# Nanobody mutations against a DUF2188 domain-containing protein

The target is a DUF2188 domain-containing protein from Dyella: MTRRPSTAQVAQMIVYSLKQSPDGQWSVCRSGFSLFSDLRLGPAITLAREVARDEHVRSGRTVCVEMPGPESSIRLAQYARPEPIPLVAAA

The starting nanobody, numbered sequentially along its chain, is: QLQLVESGGGLVQAGGSLRLSCTASGSVAVAGWFRQGPGKEREFVAVILLNTGNAYYVDSVKGRFTISRDNAKNTLYLQMNSLKSEDTAVYYCAARVTFLEDAPQYWGKGTRVTVSS

The predicted pose of the binder on its target:
Amino acid sequence: MTRRPSTAQVAQMIVYSLKQSPDGQWSVCRSGFSLFSDLRLGPAITLAREVARDEHVRSGRTVCVEMPGPESSIRLAQYARPEPIPLVAAA
Amino acid sequence: QLQLVESGGGLVQAGGSLRLSCTASGSVAVAGWFRQGPGKEREFVAVILLNTGNAYYVDSVKGRFTISRDNAKNTLYLQMNSLKSEDTAVYYCAARVTFLEDAPQYWGKGTRVTVSS
Repeated sequence: MTRRPSTAQVAQMIVYSLKQSPDGQWSVCRSGFSLFSDLRLGPAITLAREVARDEHVRSGRTVCVEMPGPESSIRLAQYARPEPIPLVAAA
Repeated sequence: QLQLVESGGGLVQAGGSLRLSCTASGSVAVAGWFRQGPGKEREFVAVILLNTGNAYYVDSVKGRFTISRDNAKNTLYLQMNSLKSEDTAVYYCAARVTFLEDAPQYWGKGTRVTVSS
């Protein structure tokens, strides 16, 4: 049986969100608080990805970066440990 | 209103070092350094979360730059070693007093760093 992420693993994932203010500038947010704001989109994505990757390295937890999409959030990056492949795959 | 004053910029040869300082007029929750090279967008360089002390760096400066702080002086430092010509930029200090999403972010006026070959 192939290993799949469980709902509990997804719920424990750390999420960095990009949010746009009315003036068109972007913020990098974690858990409802802002780390930096007043950024162009490119620099905001770079900051969010670097912070997310380094948090993953320091903590071992799954970390992702999201931004708003037309109907749902778009995942820009995800940092996770590779899951072991089971010795015997079962269907 | 928080004020941020940078200093320490200048002309330096490749391979050299500089230390930038940013003095804040009060306590901050998160602070960092951004830079804008000629014809480029402002980019993230280094940030520090003051509640944990965790620091983060863009890949191009890891191992060469170190962000640090002196809480008694409300001063943030960027030690820049092994400087390269691509590090030429105006370096800006940025900070937030709180993590609240609607709180303002403050920027310094910037300090120029020029790395010559």

All structures and outcomes below are computed predictions, and none has been checked by experiment.

## The binder's loops along the target strand

Design 1. Characterise the effect of Q105Y on binding to the target.

Prediction: Binding suffers greatly. In the binder's CDR3, Q105 rests against target F36 and S37 and hydrogen-bonds to the S37 backbone. With tyrosine, the binder has no reliable placement. The bulky ring probably cannot reproduce the amide's bond in the same space. The starting nanobody remains the current lead.

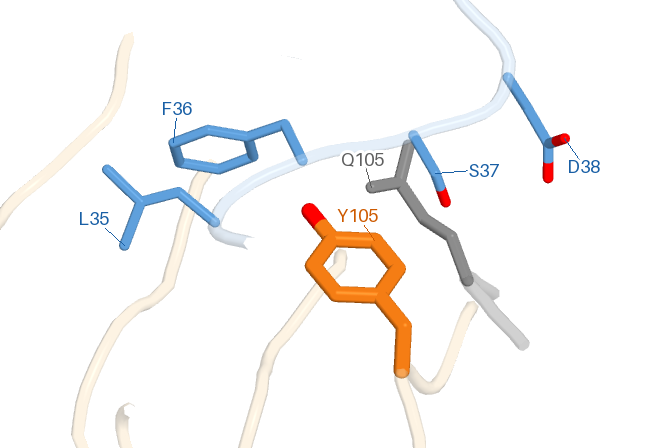
Q105Y, with the old side chain in gray, the new one in orange, and target L35, F36, S37 and D38 in blue. Throughout, dashed lines are the polar contacts of just the one model drawn; a bond that most other predictions lack is treated as absent in the text.

Design 2. Evaluate R96V: better binder, worse binder, or equivalent?

Prediction: A far worse binder. R96, also in CDR3, lies against target S34 and F36 and hydrogen-bonds to S37 and the S34 backbone. Valine is short and has no polar tip to make those bonds, which may explain why no convincing complex emerges.

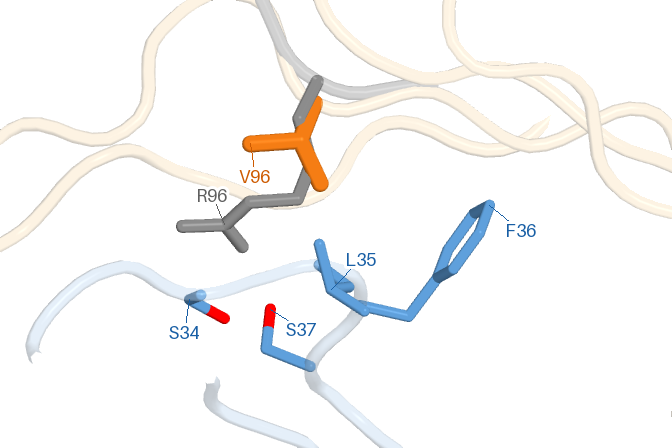
R96V overlaid on the earlier pose, beside target S34, F36 and S37.

Design 3. What do A55T and F99L together do to the strength of the complex?

Prediction: They strengthen it. In CDR2, A55 has a backbone hydrogen bond to target R58, whereas T55 only grazes that residue here. In CDR3, L99 keeps the contact with target F33 and the backbone pairing with S34, but leaves L35. These contacts do not explain the gain, and neither mutation can be credited alone. Both enter the current lead.

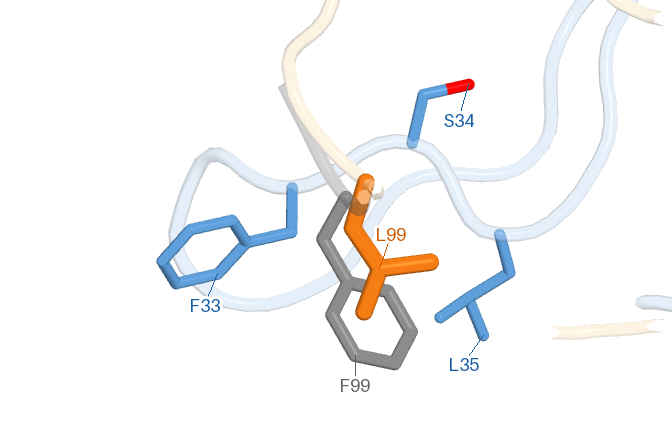
F99L beside target F33, S34 and L35.

Design 4. Give a verdict on A31M: tighter, looser, or the same binding?

Prediction: About the same. Alanine and methionine at this CDR1 position both merely brush target F36, so the extra length seems to find nothing useful. The current lead keeps A31.

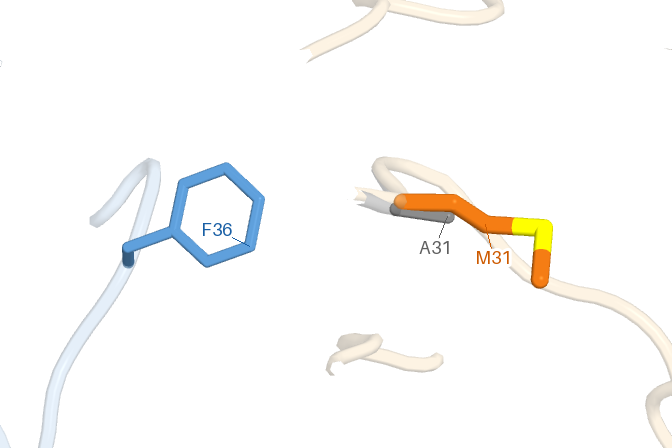
A31M near target F36.

Design 5. Would V30L with R96H likely compromise the binder's hold on the target?

Prediction: Yes, and severely. V30 in CDR1 contacts target F36, while R96 bonds to target S34 and S37. The mutant cannot be placed with confidence. Histidine may be too short to stand in for arginine, though the larger leucine could also contribute.

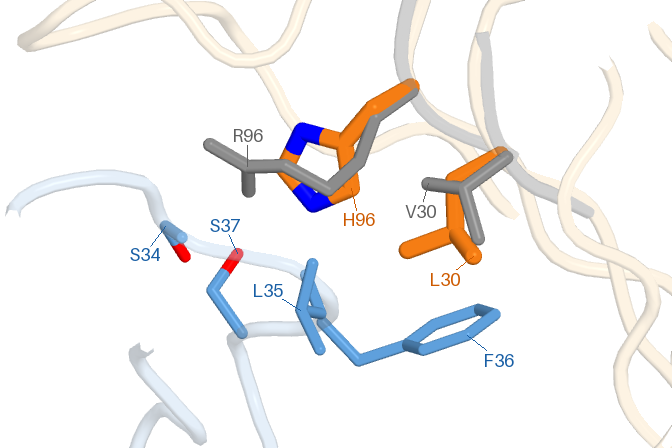
V30L and R96H overlaid on the earlier pose, with target S34 to S37.

## CDR3 and the helix-facing surface

Design 6. Indicate whether Y56M, E101Q and Q105L together raise, lower, or preserve binding.

Prediction: They lower it sharply. Y56, just after CDR2, sits against V51 and D54 of the target helix. In CDR3, E101 forms a salt bridge with target K19, and Q105 bonds to the target's S37 backbone. A ring, a charge and a hydrogen-bonding group disappear at once, leaving no dependable pose and no single culprit.

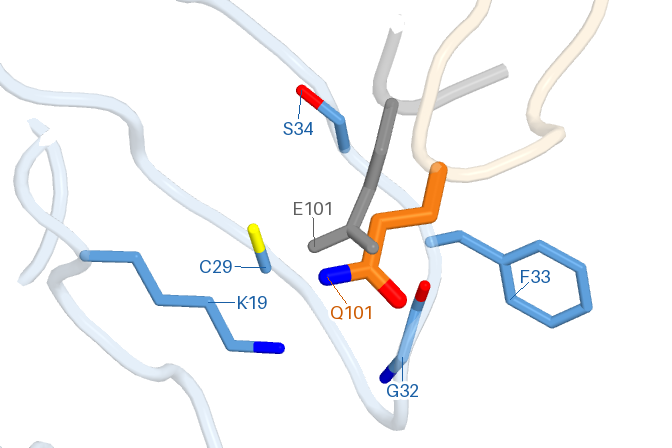
E101Q near target K19, C29 and G32.

Design 7. Characterise the effect of E101P on binding.

Prediction: Binding improves. The salt bridge to target K19 is lost, and proline only skims target G32 and S34, so new contacts do not account for the result. Proline restricts the backbone and may hold CDR3 in a suitable shape. P101 joins the current lead.

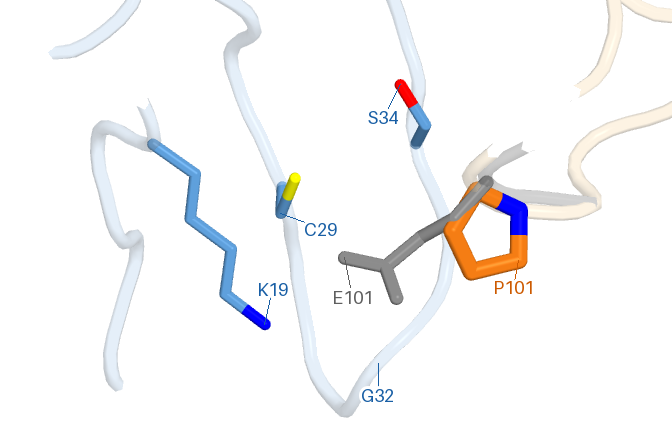
E101P near target K19, G32 and S34.

Design 8. Evaluate the reversions T55A and L99F together: better binder, worse binder, or equivalent?

Prediction: A much worse binder. Before and after, binder position 55 makes a backbone hydrogen bond to target R58, and position 99 meets target F33 and L35 while pairing with the S34 backbone. The contacts offer no explanation, but the preference for T55 with L99 agrees with design 3.

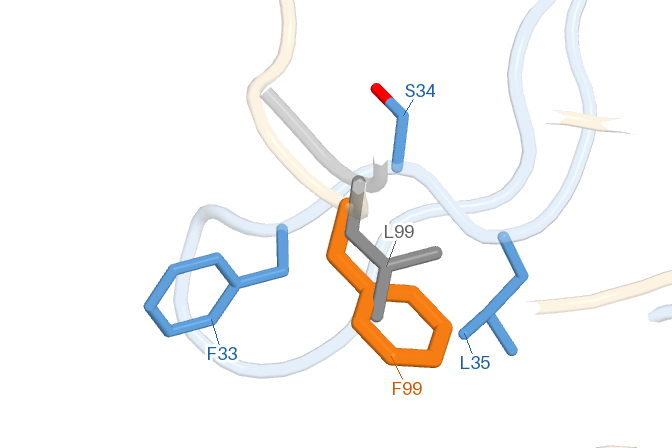
L99F beside target F33, S34 and L35.

Design 9. What do Y56E and L99Y do to the strength of the complex?

Prediction: They weaken it greatly. Y56 lies against target V51 and D54, and L99 against target F33 and L35, but the mutant finds no credible position. Glutamate would bring a negative charge close to target D54, so repulsion is plausible, although its effect cannot be separated from that of L99Y.

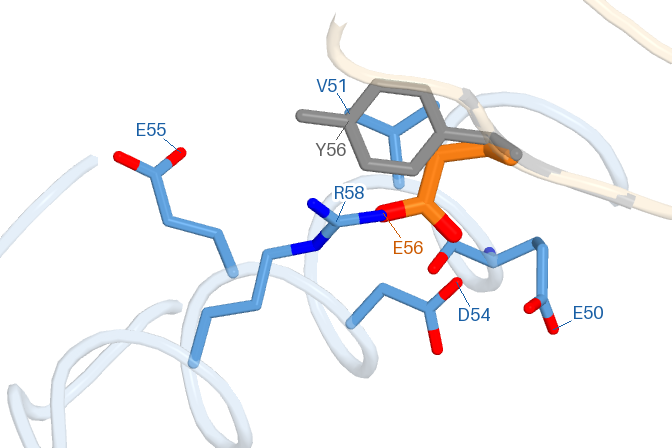
Y56E overlaid on the earlier pose, facing target V51, D54 and E55.

Design 10. Give a verdict on R96K with L99F: tighter, looser, or the same binding?

Prediction: Roughly the same. K96 lies along target S34 to S37, keeping a hydrogen bond to S37 but none to S34, and F99 retains leucine's contacts. Elsewhere, binder Y56 gains a hydrogen bond to target R58, while binder K62 loses a salt bridge to target E50. Lysine, long and positive like arginine, appears acceptable, though the mutations may offset each other. The current lead is unchanged.

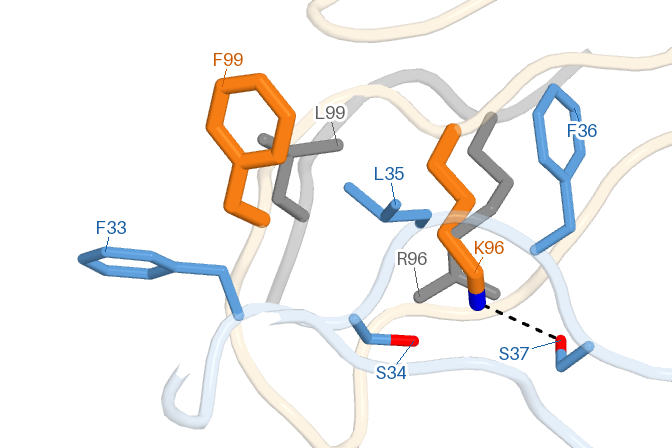
R96K and L99F along target F33 to S37.

Design 11. Would A31Y with Q105R likely compromise the binder's hold?

Prediction: Yes, by a wide margin. A31 has only marginal contact with target F36, whereas Q105 fits against F36 and bonds to the target's S37 backbone. The mutant's placement is uncertain. Arginine can donate hydrogen bonds but may be too long here, and tyrosine could add crowding.

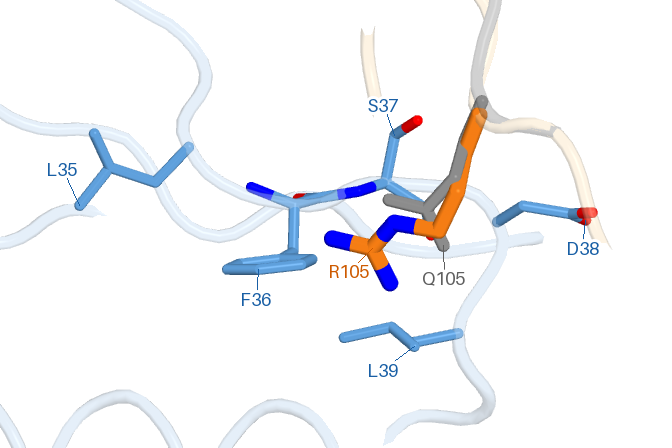
Q105R overlaid on the earlier pose, near target F36, S37 and D38.

Design 12. Indicate whether V47W with Y56M raises, lowers, or preserves binding.

Prediction: The pair lowers it substantially. Binder V47, just before CDR2, contacts target F36 and L47; tryptophan keeps F36 but trades L47 for V51. M56 retains target D54 and loses V51. Binder F44 and K62 also part from target E50, and binder R96 from target F36. The large indole may wedge the surfaces apart, though losing the tyrosine ring could matter too.

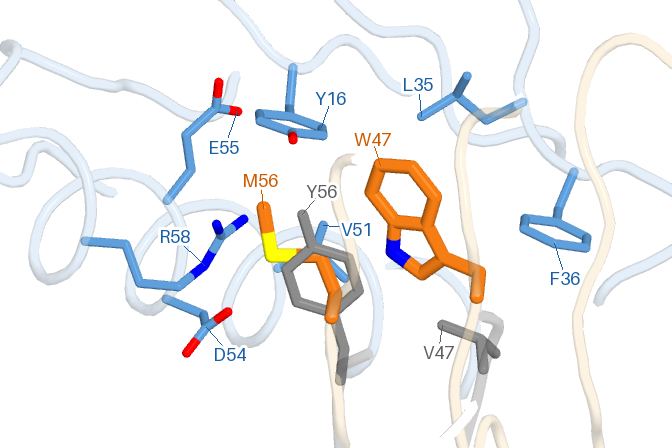
V47W and Y56M with target F36, V51 and D54.

Design 13. Characterise the combined effect of N54S and L99Y on binding.

Prediction: Binding suffers. At CDR2 position 54, either side chain scarcely reaches target R58. Y99 preserves leucine's contacts with target F33, S34 and L35. Binder A94 gains contact with target F36, while binder K62 loses its salt bridge to target E50. That bridge is also lost in design 10 without a net penalty, so the cause remains unclear.

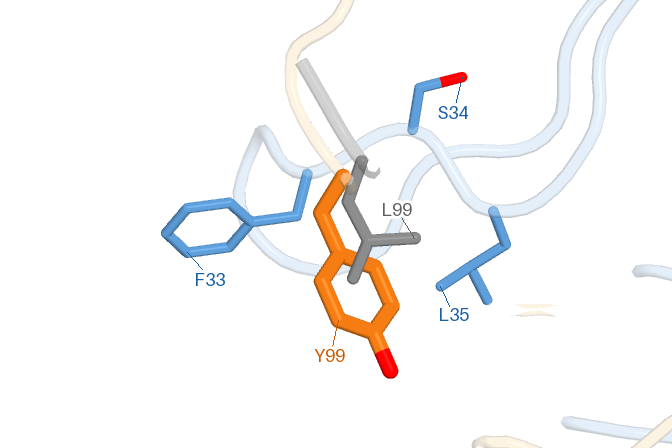
L99Y beside target F33, S34 and L35.

## Around target L35 and F36

Design 14. Evaluate V30T with T52G: better binder, worse binder, or equivalent?

Prediction: A better binder. Threonine, similar in shape to valine, stays against target L35 and F36 and adds a hydrogen bond to the L35 backbone. CDR2 position 52 has no lasting target contact in either form, but glycine could ease the loop's turn. Either change might be responsible, and both pass into the current lead.

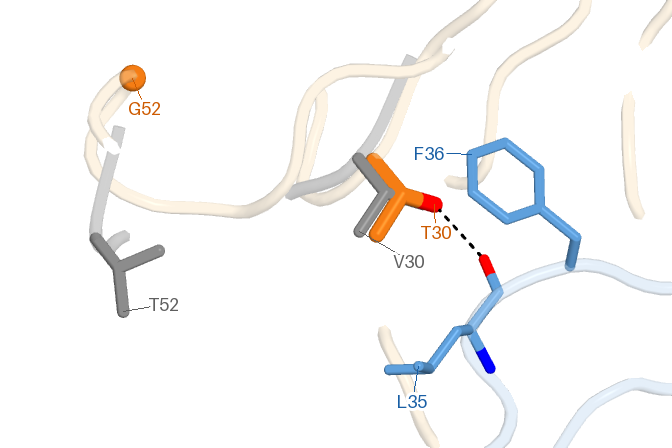
V30T and T52G, shown with target L35 and F36.

Design 15. What do G32A, N54G and Q105V do to the strength of the complex?

Prediction: They weaken it drastically. In the current lead, binder G32 lightly meets target F36, N54 hydrogen-bonds to target R58, and Q105 bonds to the target's S37 backbone. No trustworthy pose remains after mutation. Removing both amides is a plausible cause, and alanine's methyl group might also crowd F36.

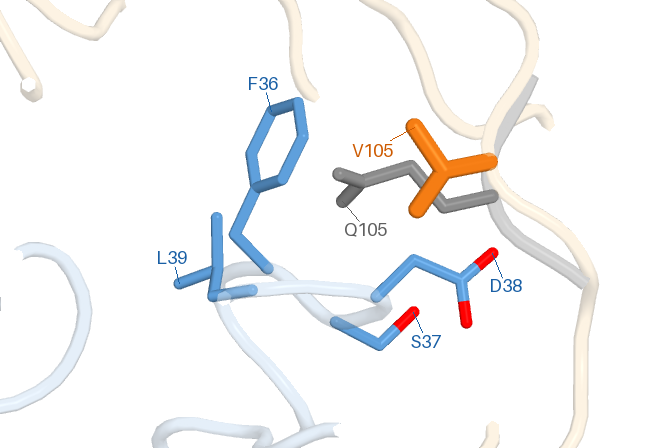
Q105V near target F36, S37, D38 and L39.

Design 16. Give a verdict on T30V, R96K and V97T together: tighter, looser, or the same binding?

Prediction: Tighter. V30 gives up the bond to the target's L35 backbone but still contacts L35 and F36. K96 hydrogen-bonds to target S34 and S37, losing arginine's bond to the S34 backbone while adding contact with L35. Neither residue at CDR3 position 97 engages the target consistently.

Packing also shifts elsewhere: binder F44, L49 and Y56 gain target V51, L35 and E55, respectively, while some other contacts lapse. The benefit may come from this resettling and cannot be assigned to one mutation. The current lead takes all three.

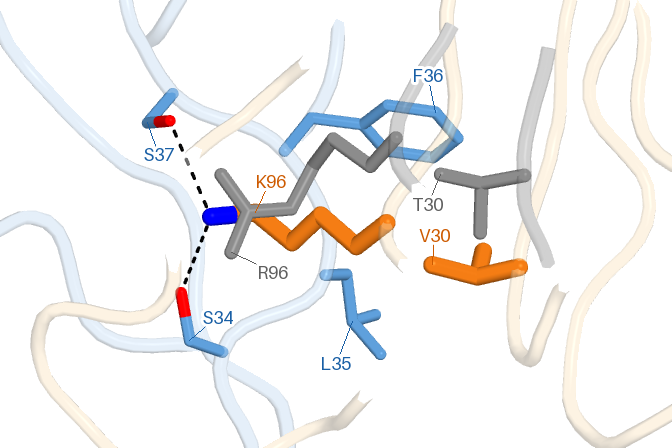
R96K and T30V beside target S34 to S37.

Design 17. Would K96Y with Q105I likely compromise the binder's hold?

Prediction: Yes, badly. K96 and Q105 both lie against target F36 and hydrogen-bond to S37. A rigid ring and a branched hydrocarbon are probably poor substitutes for these flexible, polar-tipped side chains, and the modelled complex is left ill-defined.

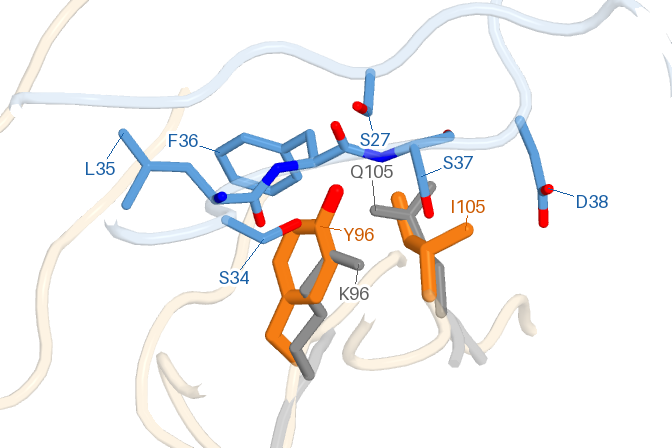
K96Y and Q105I overlaid on the earlier pose, with target S34 to D38.

Design 18. Indicate whether A29D raises, lowers, or preserves binding.

Prediction: It lowers it steeply. Neither residue at this CDR1 position makes sustained contact with the target, yet binder E41 loses target P43 and binder Y56 loses target R58. Local contacts give no explanation; the new charge may disturb CDR1 and shift how the nanobody sits.

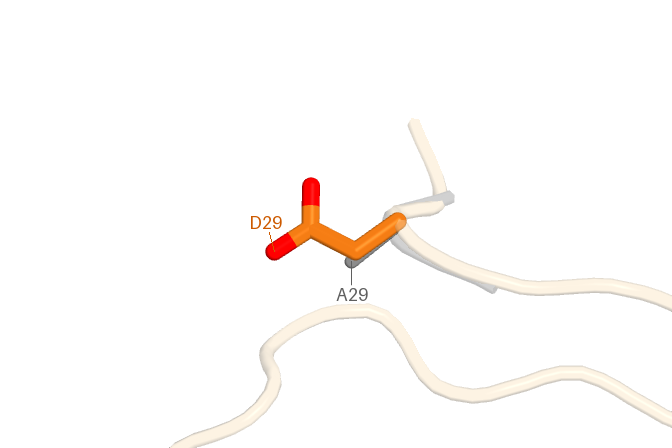
A29D with the old binder overlaid on the new pose and no target residue near enough to draw.

Design 19. Characterise the effect of A29L with Q105R on binding.

Prediction: Binding suffers heavily. A29 has no regular partner on the target, while Q105 contacts target F36 and bonds to the S37 backbone. The mutant has no reliable placement, like every design that replaces Q105. This casts suspicion on Q105R, although design 18 shows that position 29 can matter too.

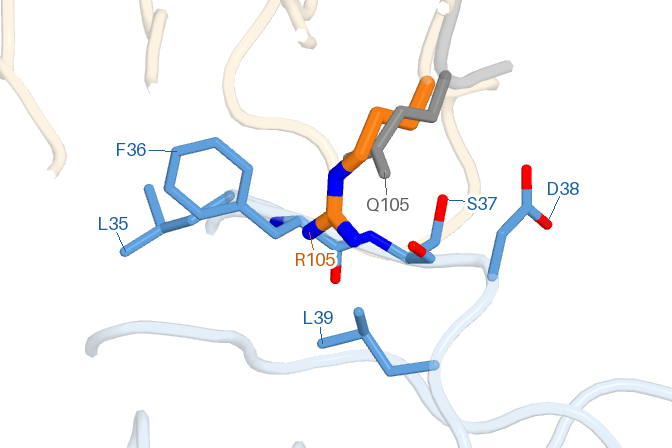
Q105R overlaid on the earlier pose, beside target L35 to L39.

## The whole interface

Design 16 is the best overall and is predicted to bind far better than the start, with a confidently modelled interface. It carries T52G, A55T, R96K, V97T, F99L and E101P.

Its sequence is: QLQLVESGGGLVQAGGSLRLSCTASGSVAVAGWFRQGPGKEREFVAVILLNGGNTYYVDSVKGRFTISRDNAKNTLYLQMNSLKSEDTAVYYCAAKTTLLPDAPQYWGKGTRVTVSS

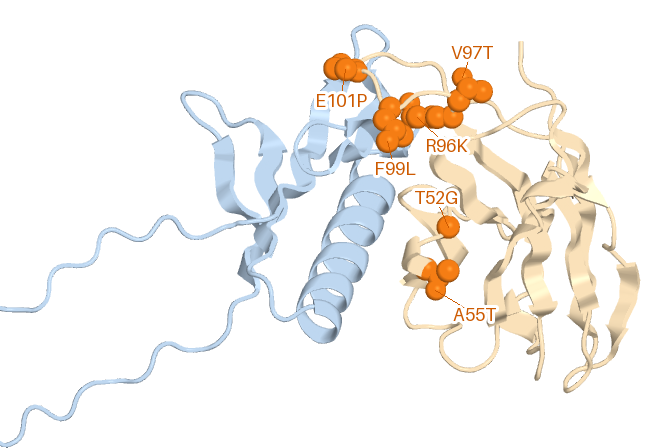
The final complex, with the target in pale blue, the binder in pale orange, and side chains that differ from the start as orange spheres.

Along the target strand, the predictions favor hydrophobic cover for F36, supplied by binder V30, F34 and V47, with binder W107 meeting target D38 and L39 nearby. They also favor long, polar-tipped side chains that bond to target S34 and S37: lysine or arginine at binder position 96, and glutamine at 105 for the S37 backbone. Binder position 99 pairs with the target's S34 backbone and does best as leucine accompanied by T55. At binder position 101, proline is preferred even to a salt-bridging glutamate.

On the target helix, the favored design places the aromatic binder residues F44 and Y56, while binder D59 and K62 form salt bridges with target R53 and D54, respectively. Of these binder positions, only 56 is varied here, and never alone.

The predictions argue most directly against tyrosine at binder position 105, valine at 96 and aspartate at 29. Combined mutations also counsel against other replacements of Q105, histidine or tyrosine at 96, tryptophan at 47, tyrosine at 99, and removal of the Y56 ring.